# Substitutions in a nanobody modelled against the primase subunit PriL

A helical phenylalanine, with aspartates close by, lay at the heart of the modelled site on PriL, the DNA primase large subunit of *Thermoplasma acidophilum*. The binder was a nanobody (VHH), and residues are numbered sequentially along each chain. All structures were computed, and outcomes came from comparing predicted interfaces rather than from measurement.

Target sequence: MILPDRKQILDRELIRRIADTTISGSGHSDGLSEYASIRKAAFAFVESAVLGDQAYSPIENAELAFIVWILAALDENIITARTIIKARDTVEKQLRLVEHYEDLEEFGSRLGIEISVFGEQIGKDHLYRIGVADFATYASRVTGSKYRLSNQIVREGYVYVDEDVMAKVLREAFVSFMFDTLDQIRKEDAIETIKSVLDDLEKIRESYRKAHNVRMIAGKGDASMFPPCMKEIIKNLESGVNVSHMGRLALASFLHKAGYSEDEIVPYFRNAPDFDENITRYQIKHISGEISGTEYTPPKCETMRSNHLCYMDDDPLCHREWMKHPLTYYEVKRRNRKIR

Starting nanobody: QLQLQESGPGLVKPSETLSLTCTVSGGSISSGGYYWGWIRQPPGKGLEWIGHIYYSGRTYYNPSLENRVTISVDTSKNQFSLKLSSVTAADTAVYYCARETYLSSFDYRGQGTLVTVSS

The predicted pose of the binder on its target:
Amino acid sequence: MILPDRKQILDRELIRRIADTTISGSGHSDGLSEYASIRKAAFAFVESAVLGDQAYSPIENAELAFIVWILAALDENIITARTIIKARDTVEKQLRLVEHYEDLEEFGSRLGIEISVFGEQIGKDHLYRIGVADFATYASRVTGSKYRLSNQIVREGYVYVDEDVMAKVLREAFVSFMFDTLDQIRKEDAIETIKSVLDDLEKIRESYRKAHNVRMIAGKGDASMFPPCMKEIIKNLESGVNVSHMGRLALASFLHKAGYSEDEIVPYFRNAPDFDENITRYQIKHISGEISGTEYTPPKCETMRSNHLCYMDDDPLCHREWMKHPLTYYEVKRRNRKIR
Amino acid sequence: QLQLQESGPGLVKPSETLSLTCTVSGGSISSGGYYWGWIRQPPGKGLEWIGHIYYSGRTYYNPSLENRVTISVDTSKNQFSLKLSSVTAADTAVYYCARETYLSSFDYRGQGTLVTVSS
Repeated sequence: MILPDRKQILDRELIRRIADTTISGSGHSDGLSEYASIRKAAFAFVESAVLGDQAYSPIENAELAFIVWILAALDENIITARTIIKARDTVEKQLRLVEHYEDLEEFGSRLGIEISVFGEQIGKDHLYRIGVADFATYASRVTGSKYRLSNQIVREGYVYVDEDVMAKVLREAFVSFMFDTLDQIRKEDAIETIKSVLDDLEKIRESYRKAHNVRMIAGKGDASMFPPCMKEIIKNLESGVNVSHMGRLALASFLHKAGYSEDEIVPYFRNAPDFDENITRYQIKHISGEISGTEYTPPKCETMRSNHLCYMDDDPLCHREWMKHPLTYYEVKRRNRKIR
Repeated sequence: QLQLQESGPGLVKPSETLSLTCTVSGGSISSGGYYWGWIRQPPGKGLEWIGHIYYSGRTYYNPSLENRVTISVDTSKNQFSLKLSSVTAADTAVYYCARETYLSSFDYRGQGTLVTVSS
């Protein structure tokens, strides 16, 4: 069962040790295997959340702690929301399956909620007692007349509830705990702390894009958010300056991954000296996986540099040690944009 | 019942700073899992998200506006505010303050205030 522990979650040195652990190929159960197993389970949980997998995925406190640091480093509101919702639903199921009522009271105590399992017997199924202030705070987040204070048994500052109401109230308090705890972690500190697994963060972003074909559910970004390398390629194409095959491939795959349709990508190439619309559309279909069945990803920053396509100049984001991919640049720039 | 109310000048000169305050009543701004946001709607156009703030002060901005936007919070007054610098006629809009849930929806919104940018 998850028993929230903010102190453990915020233990930066524990998180660094989990991140830096070498993965055992055989899944050994020694101390190093334990940290590698925690890291693997945390990434799997986040990935399942972004894929929309509804399967119950039990996790423990150490996995939850690492999940929070993954979310802080990603700093993507949609990924954060989906992951916290999946954790909320996991906690709700665990609360309904509690064998020892002391664990329920401890769970409430760690969330700062006044809850008692062995309160006065009120009604047939009303075994739980919650402070009225805590009930009012969290029950308001749950849809339905059953959860309104006016429909509850209230005595001397306490609300007496069944298992369903208890689980829903505590899950919403867990959501607040997760957001409050996540807010205490600076993105820069998260990235530095788990820097050994930043490639795995990119895999999470790729899984989200692939599974949902969302291209940012809040809509596409605009060219102001593109990395300098892609802006330079676009500028050269618009000016009729020759752009290498690798440069064109990098741009087309970047625009595709950024959510641009074939019809939106083609115009970027129209001023190229050797432009052929039919060839260009075929290449875009190939990159998108429409023909090959495999989507092409734009090159990493290292490959862009080795092909003389990097134009980082004095861009502060490109100069970050962890900036390894043009799509990562784009996602960071879009992070402050939310269209609802 | 929670209520949000925008306040500030309705007329702003070009190049100056638009400044709005949202006063929250009937509930606390210090609510984990909620964000306090600004949205605008230019005449005849769709809604545009400007940004939001967590009650701790952590901000998130629309990248298209981020160089001109500052959102701040005063928990002791139960208020949060918007400053938009270097305004032009394109910034003329109805401005709304809102509470954003962790389910990515706006469950409470102010009635809106028209801000006109004009010489």

In the starting model, binder Tyr35, Tyr54 and Tyr102 gathered around target Phe179. The binder's CDR2 loop hydrogen-bonded to target Asp180 and Asp183, while CDR1 engaged target Arg141 and Ser176. Each variant was compared with its parent sequence, the best design up to that point.

## 1. Tyr55Arg + Ser104Gly + Ser105Tyr

Tyr55Arg + Ser104Gly + Ser105Tyr was evaluated for its effect on binding, and the prediction was strongly unfavorable. Binder Tyr55 had hydrogen-bonded to target Asp180, whereas the two CDR3 serines had no lasting partners. The variant could not be placed reliably, so its contacts offered no explanation, and the parent sequence was kept.

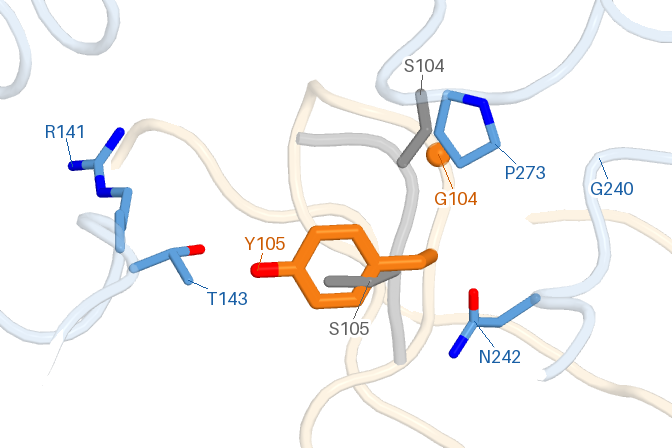
Ser104Gly and Ser105Tyr are shown near target Arg141, Asn242 and Pro273, with old side chains in gray, new ones in orange and target residues in blue. In every panel, a dashed line is a polar contact in that particular model; the text goes by what most predictions agree on, which may be fewer bonds.

## 2. Gly33Ser + Ser104Gly

With Gly33Ser + Ser104Gly, the complex was predicted to be far less stable. Binder Gly33, in CDR1, had grazed target Ser176 and Phe179. Even a small side chain might crowd that spot or alter the loop's backbone, but no dependable pose emerged to confirm this. Neither substitution was retained.

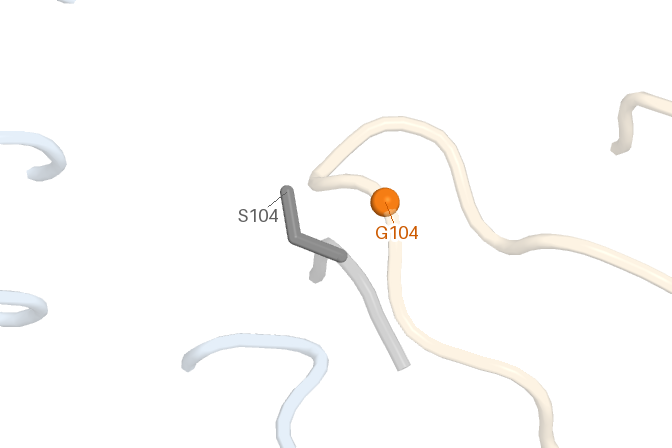
Ser104Gly is shown with the parent overlaid on the new pose and no target residue near enough to draw.

## 3. Ser31Glu + Glu66Lys + Ser104Gly

When Ser31Glu + Glu66Lys + Ser104Gly was introduced, the nanobody was expected to bind much worse. Of these binder positions, only framework Glu66 had reached the target, brushing its Asn336. Such sparse contacts did not explain why the variant's placement became uncertain, and it was discarded.

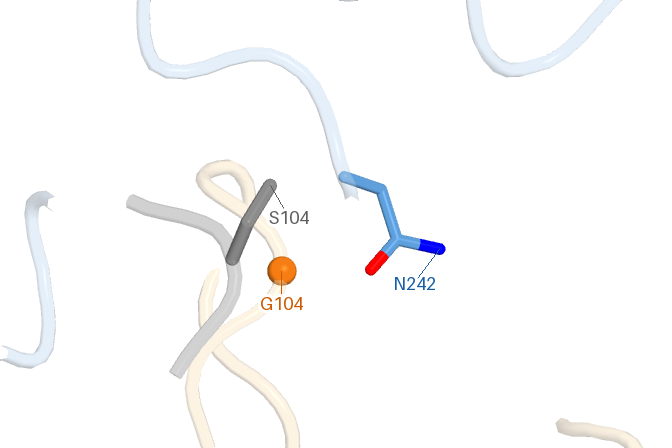
Ser104Gly is shown near target Asn242.

## 4. Ser104Gly + Ser105Asp

The computed effect of Ser104Gly + Ser105Asp on binding was neutral. Where the serines had lacked steady contacts, binder Gly104 now grazed target His245, and binder Asp105 sat near the similarly charged target Asp274.

As the pose shifted, binder Tyr34 gained hydrogen bonds to target Thr137 and Ser140, while binder Arg58 and Tyr102 lost some contacts. Gains may have offset the losses and the charge repulsion. The parent sequence stayed in place.

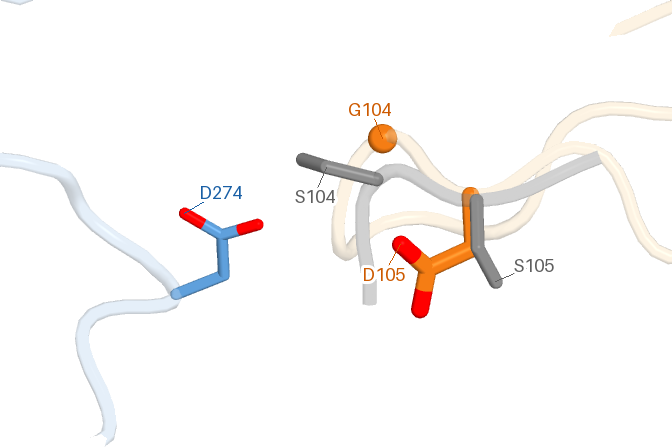
Ser104Gly and Ser105Asp are shown with target Asp274.

## 5. Asn62Lys + Ser104Gly

Once the binder acquired Asn62Lys + Ser104Gly, the complex was predicted to be more stable. The pose shifted, but neither position held a steady target contact before or after, leaving the gain unexplained. Glycine may have given CDR3 useful backbone freedom, although its presence in the preceding variants showed that it guaranteed nothing. This variant became the parent sequence.

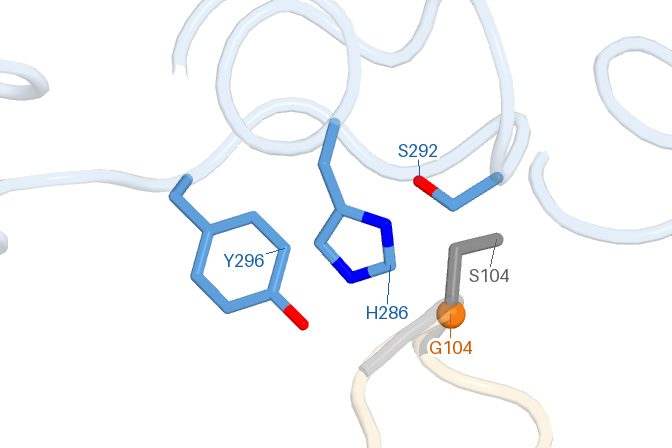
Ser104Gly is shown with target His286, Ser292 and Tyr296.

## 6. Arg58Tyr + Lys62Asn

With Arg58Tyr + Lys62Asn, the nanobody was expected to bind far worse. Binder Arg58 had hydrogen-bonded to the backbone of target Asp183 and Ile185, while binder Lys62 had no regular partner. Tyrosine cannot reproduce arginine's spread of hydrogen-bond donors, which may have mattered. The accompanying reversion and the lack of a credible pose left the cause open, and the variant was dropped.

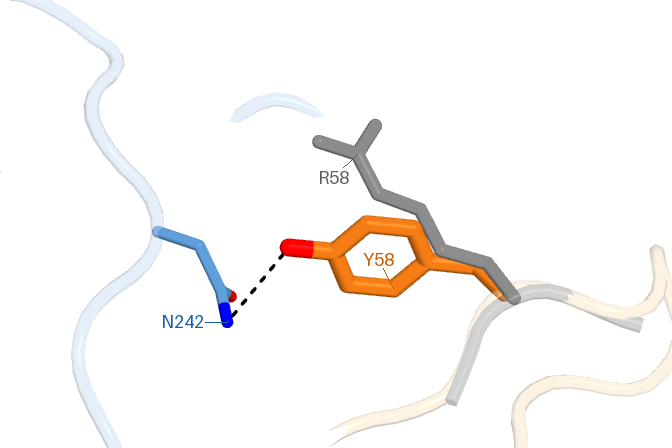
Arg58Tyr is shown near target Asn242.

## 7. Tyr55His + Lys62Asn

Tyr55His + Lys62Asn was assessed, and its predicted effect was unfavorable. In a different pose, binder His55 kept the hydrogen bond to target Asp180 but lacked the tyrosine's packing against it. Binder position 62 remained without a steady contact. Either the smaller ring or the reversion could have been responsible, and neither was kept.

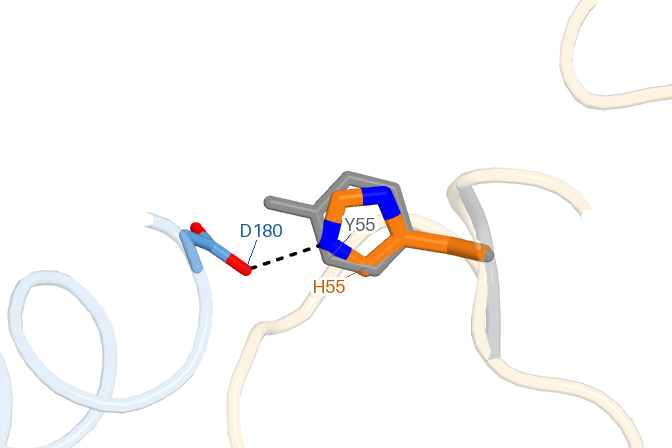
Tyr55His is shown beside target Asp180.

## 8. Ser105Arg

Ser105Arg made the modelled complex less stable. Unlike the serine, binder Arg105 rested against target Ser244, and the shifted pose added contacts from binder Leu47 to target Cys310 and from binder Leu103 to target Asp274. These gains did not account for the decline. One possibility was the cost of bringing a charge into the interface without a salt bridge. The parent sequence was unchanged.

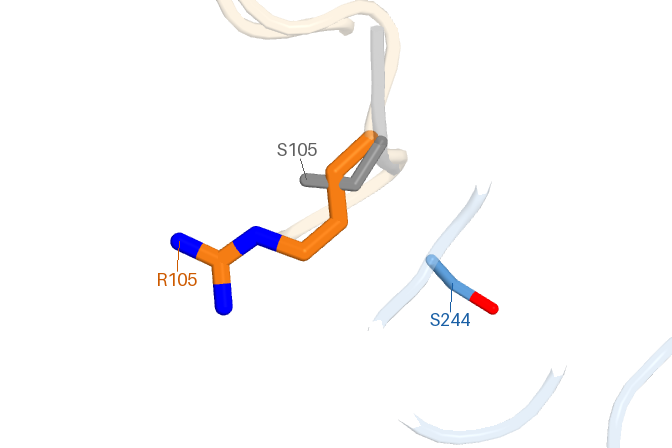
Ser105Arg is shown with target Ser244.

## 9. Tyr60Trp + Lys62Asn

Given Tyr60Trp + Lys62Asn, the nanobody was predicted to bind about equally well. Binder position 60 exchanged a glancing contact with target Asp75 for one with target Asn77, and binder Asn62 brushed target Arg270. The shifted framework gained contacts with target Arg270, Ala272 and Phe275, while binder Arg58 and Leu103 lost others. The larger ring apparently added little beside these polar residues, and the variant was not adopted.

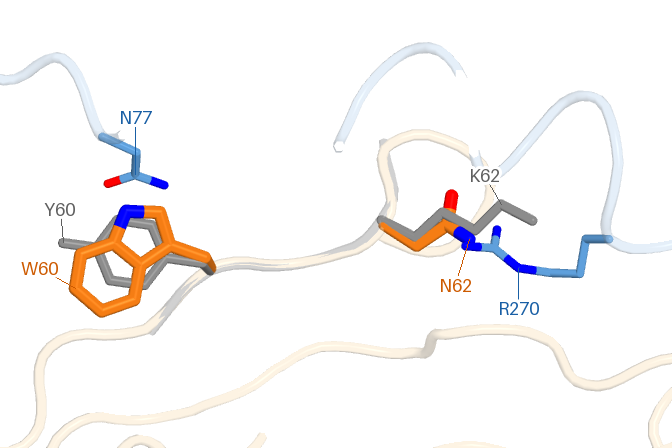
Tyr60Trp and Lys62Asn are shown with target Asn77 and Arg270.

## 10. Tyr60Arg + Lys62Asn

For Tyr60Arg + Lys62Asn, the predicted effect on binding was favorable. Where the tyrosine had only skimmed target Asp75, binder Arg60 formed a salt bridge with it and hydrogen-bonded to target Asn77. Binder Asn62 made no steady contact in the shifted pose.

This variant differed from the previous one only at position 60, so arginine outperformed tryptophan there, probably through charge complementarity. The new parent sequence carried Tyr60Arg and Ser104Gly, with Asn62 restored.

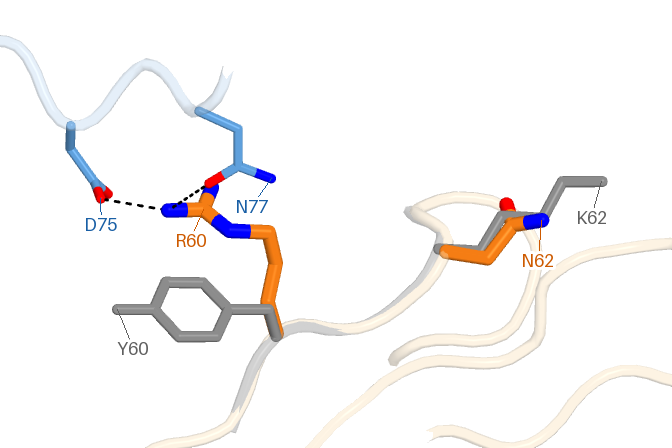
Tyr60Arg and Lys62Asn are shown with target Asp75 and Asn77.

## 11. Ser105Tyr + Tyr108His

With Ser105Tyr + Tyr108His, the modelled complex was probably less stable. Binder Tyr105 gained packing against target Tyr296, while binder position 108 stayed unengaged. The shift brought binder Trp49 and Asn62 against target Ile291, but removed the packing of binder Arg58 on target Asp183 and of binder Leu103 on target Ile85. Those losses may have outweighed the gains, and the variant was set aside.

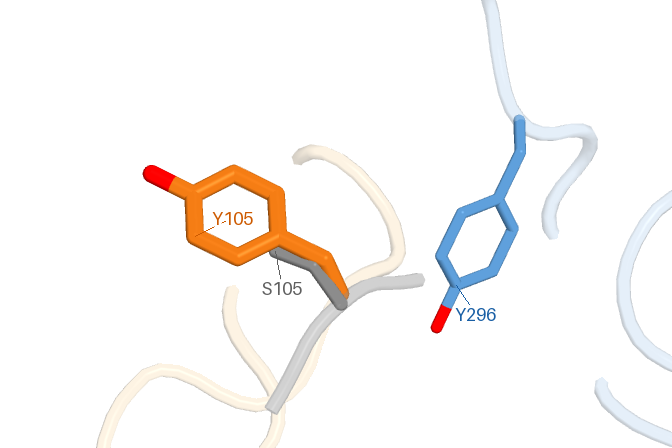
Ser105Tyr is shown beside target Tyr296.

## 12. Gly33Trp + Tyr102Glu

After Gly33Trp + Tyr102Glu, the nanobody was expected to bind far worse. Binder Tyr102 had lain against target Ile85, Val175 and Phe179 and hydrogen-bonded to target Arg88. Glutamate would suit that largely hydrophobic patch poorly, and tryptophan in place of binder Gly33 could crowd target Ser176 and Phe179. No trustworthy pose was obtained, the two effects could not be separated, and the parent sequence stood.

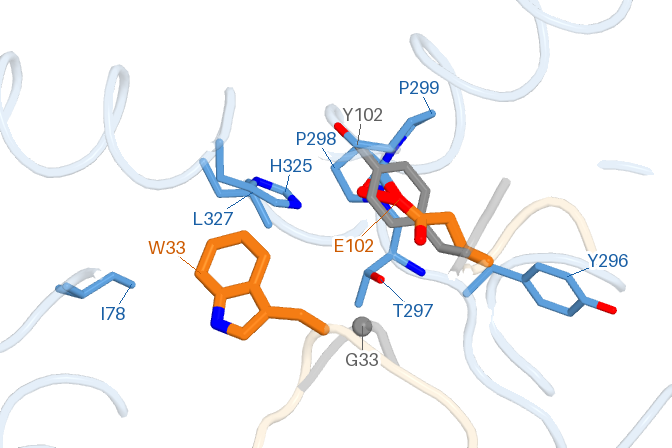
Gly33Trp and Tyr102Glu are shown with target residues including Ile78, Tyr296 and His325.

## 13. Tyr34Asp + Gly104Gln + Ser105Phe

Tyr34Asp + Gly104Gln + Ser105Phe was evaluated, and the computed effect was probably unfavorable. In a different pose, binder Asp34 replaced the tyrosine's packing on target Arg141 with a salt bridge. Binder position 104 traded a faint contact with target Asn242 for others around target Ile78, and binder Phe105 met target Phe275.

A salt bridge need not repay the loss of aromatic packing, and removing the glycine may also have constrained CDR3. None of the substitutions was carried forward.

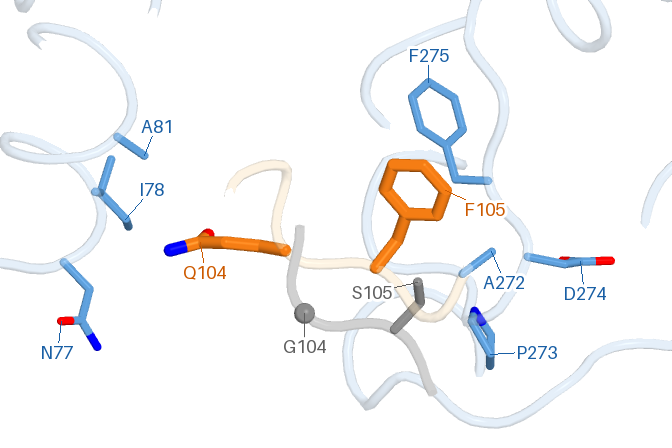
Gly104Gln and Ser105Phe are shown with target residues including Asn77, Ile78, Ala81 and Phe275.

## 14. Tyr55His + Ser105Trp + Tyr108His

Once the binder acquired Tyr55His + Ser105Trp + Tyr108His, the complex was predicted to be more stable. The pose changed, and binder Trp105, replacing an unengaged serine, nestled among target His245, Arg248, Leu249, Ala252, Gln283 and Ile287. Binder His55 kept the hydrogen bond to target Asp180 without the packing, and binder His108 had no steady partner.

Burial of the broad indole between helical segments was the likeliest source of the gain, although no variant isolated it. All three substitutions were retained.

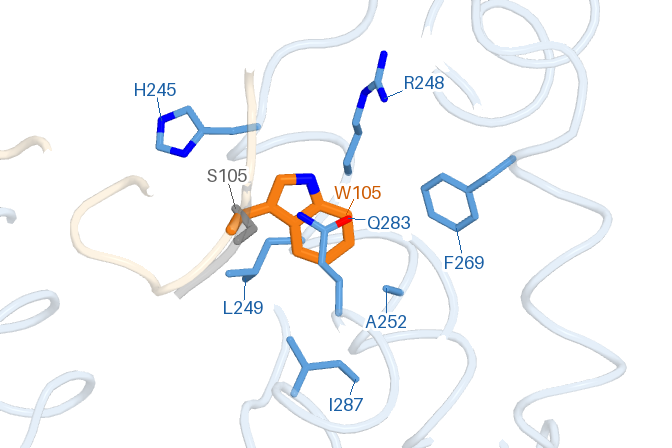
Ser105Trp is shown among target His245, Arg248, Leu249, Ala252, Phe269, Gln283 and Ile287.

## The resulting design and the target's preferences

Variant 14 was the best overall, differing from the start by Tyr55His + Tyr60Arg + Ser104Gly + Ser105Trp + Tyr108His. It was predicted to bind far better than the starting nanobody, and its interface was modelled with confidence.

Final sequence: QLQLQESGPGLVKPSETLSLTCTVSGGSISSGGYYWGWIRQPPGKGLEWIGHIYHSGRTRYNPSLENRVTISVDTSKNQFSLKLSSVTAADTAVYYCARETYLGWFDHRGQGTLVTVSS

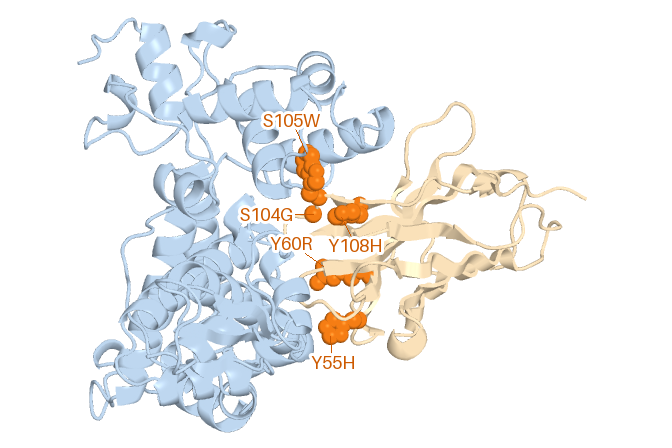
The final complex is shown with the target in pale blue, the binder in pale orange and the substituted side chains as orange spheres.

The predictions favored a hydrophobic CDR3, with Tyr102 against target Ala81, Ile85 and Phe179, Leu103 against target Met246 and Leu249, a flexible Gly104, and Trp105 between target Leu249 and Ile287. Binder Phe106 and framework Ile39, Leu47 and Trp49 extended this nonpolar surface over target Ile279 and Tyr282.

Opposite the target's aspartates, the models favored hydrogen-bond donors and positive charge in CDR2: Tyr54 and His55 for target Asp180, Ser56 and Arg58 for target Asp183, and Arg60 for target Asp75. In CDR1, the Gly32 backbone and Tyr34 ring held target Arg141.

The predictions disfavored arginine at binder position 105, and variants with aspartate, tyrosine or phenylalanine there brought no gain. Variants that replaced binder Gly33, Arg58 or Tyr102, or put arginine at position 55, fared far worse. Because each carried other substitutions too, these were grounds for caution rather than proof against any single change.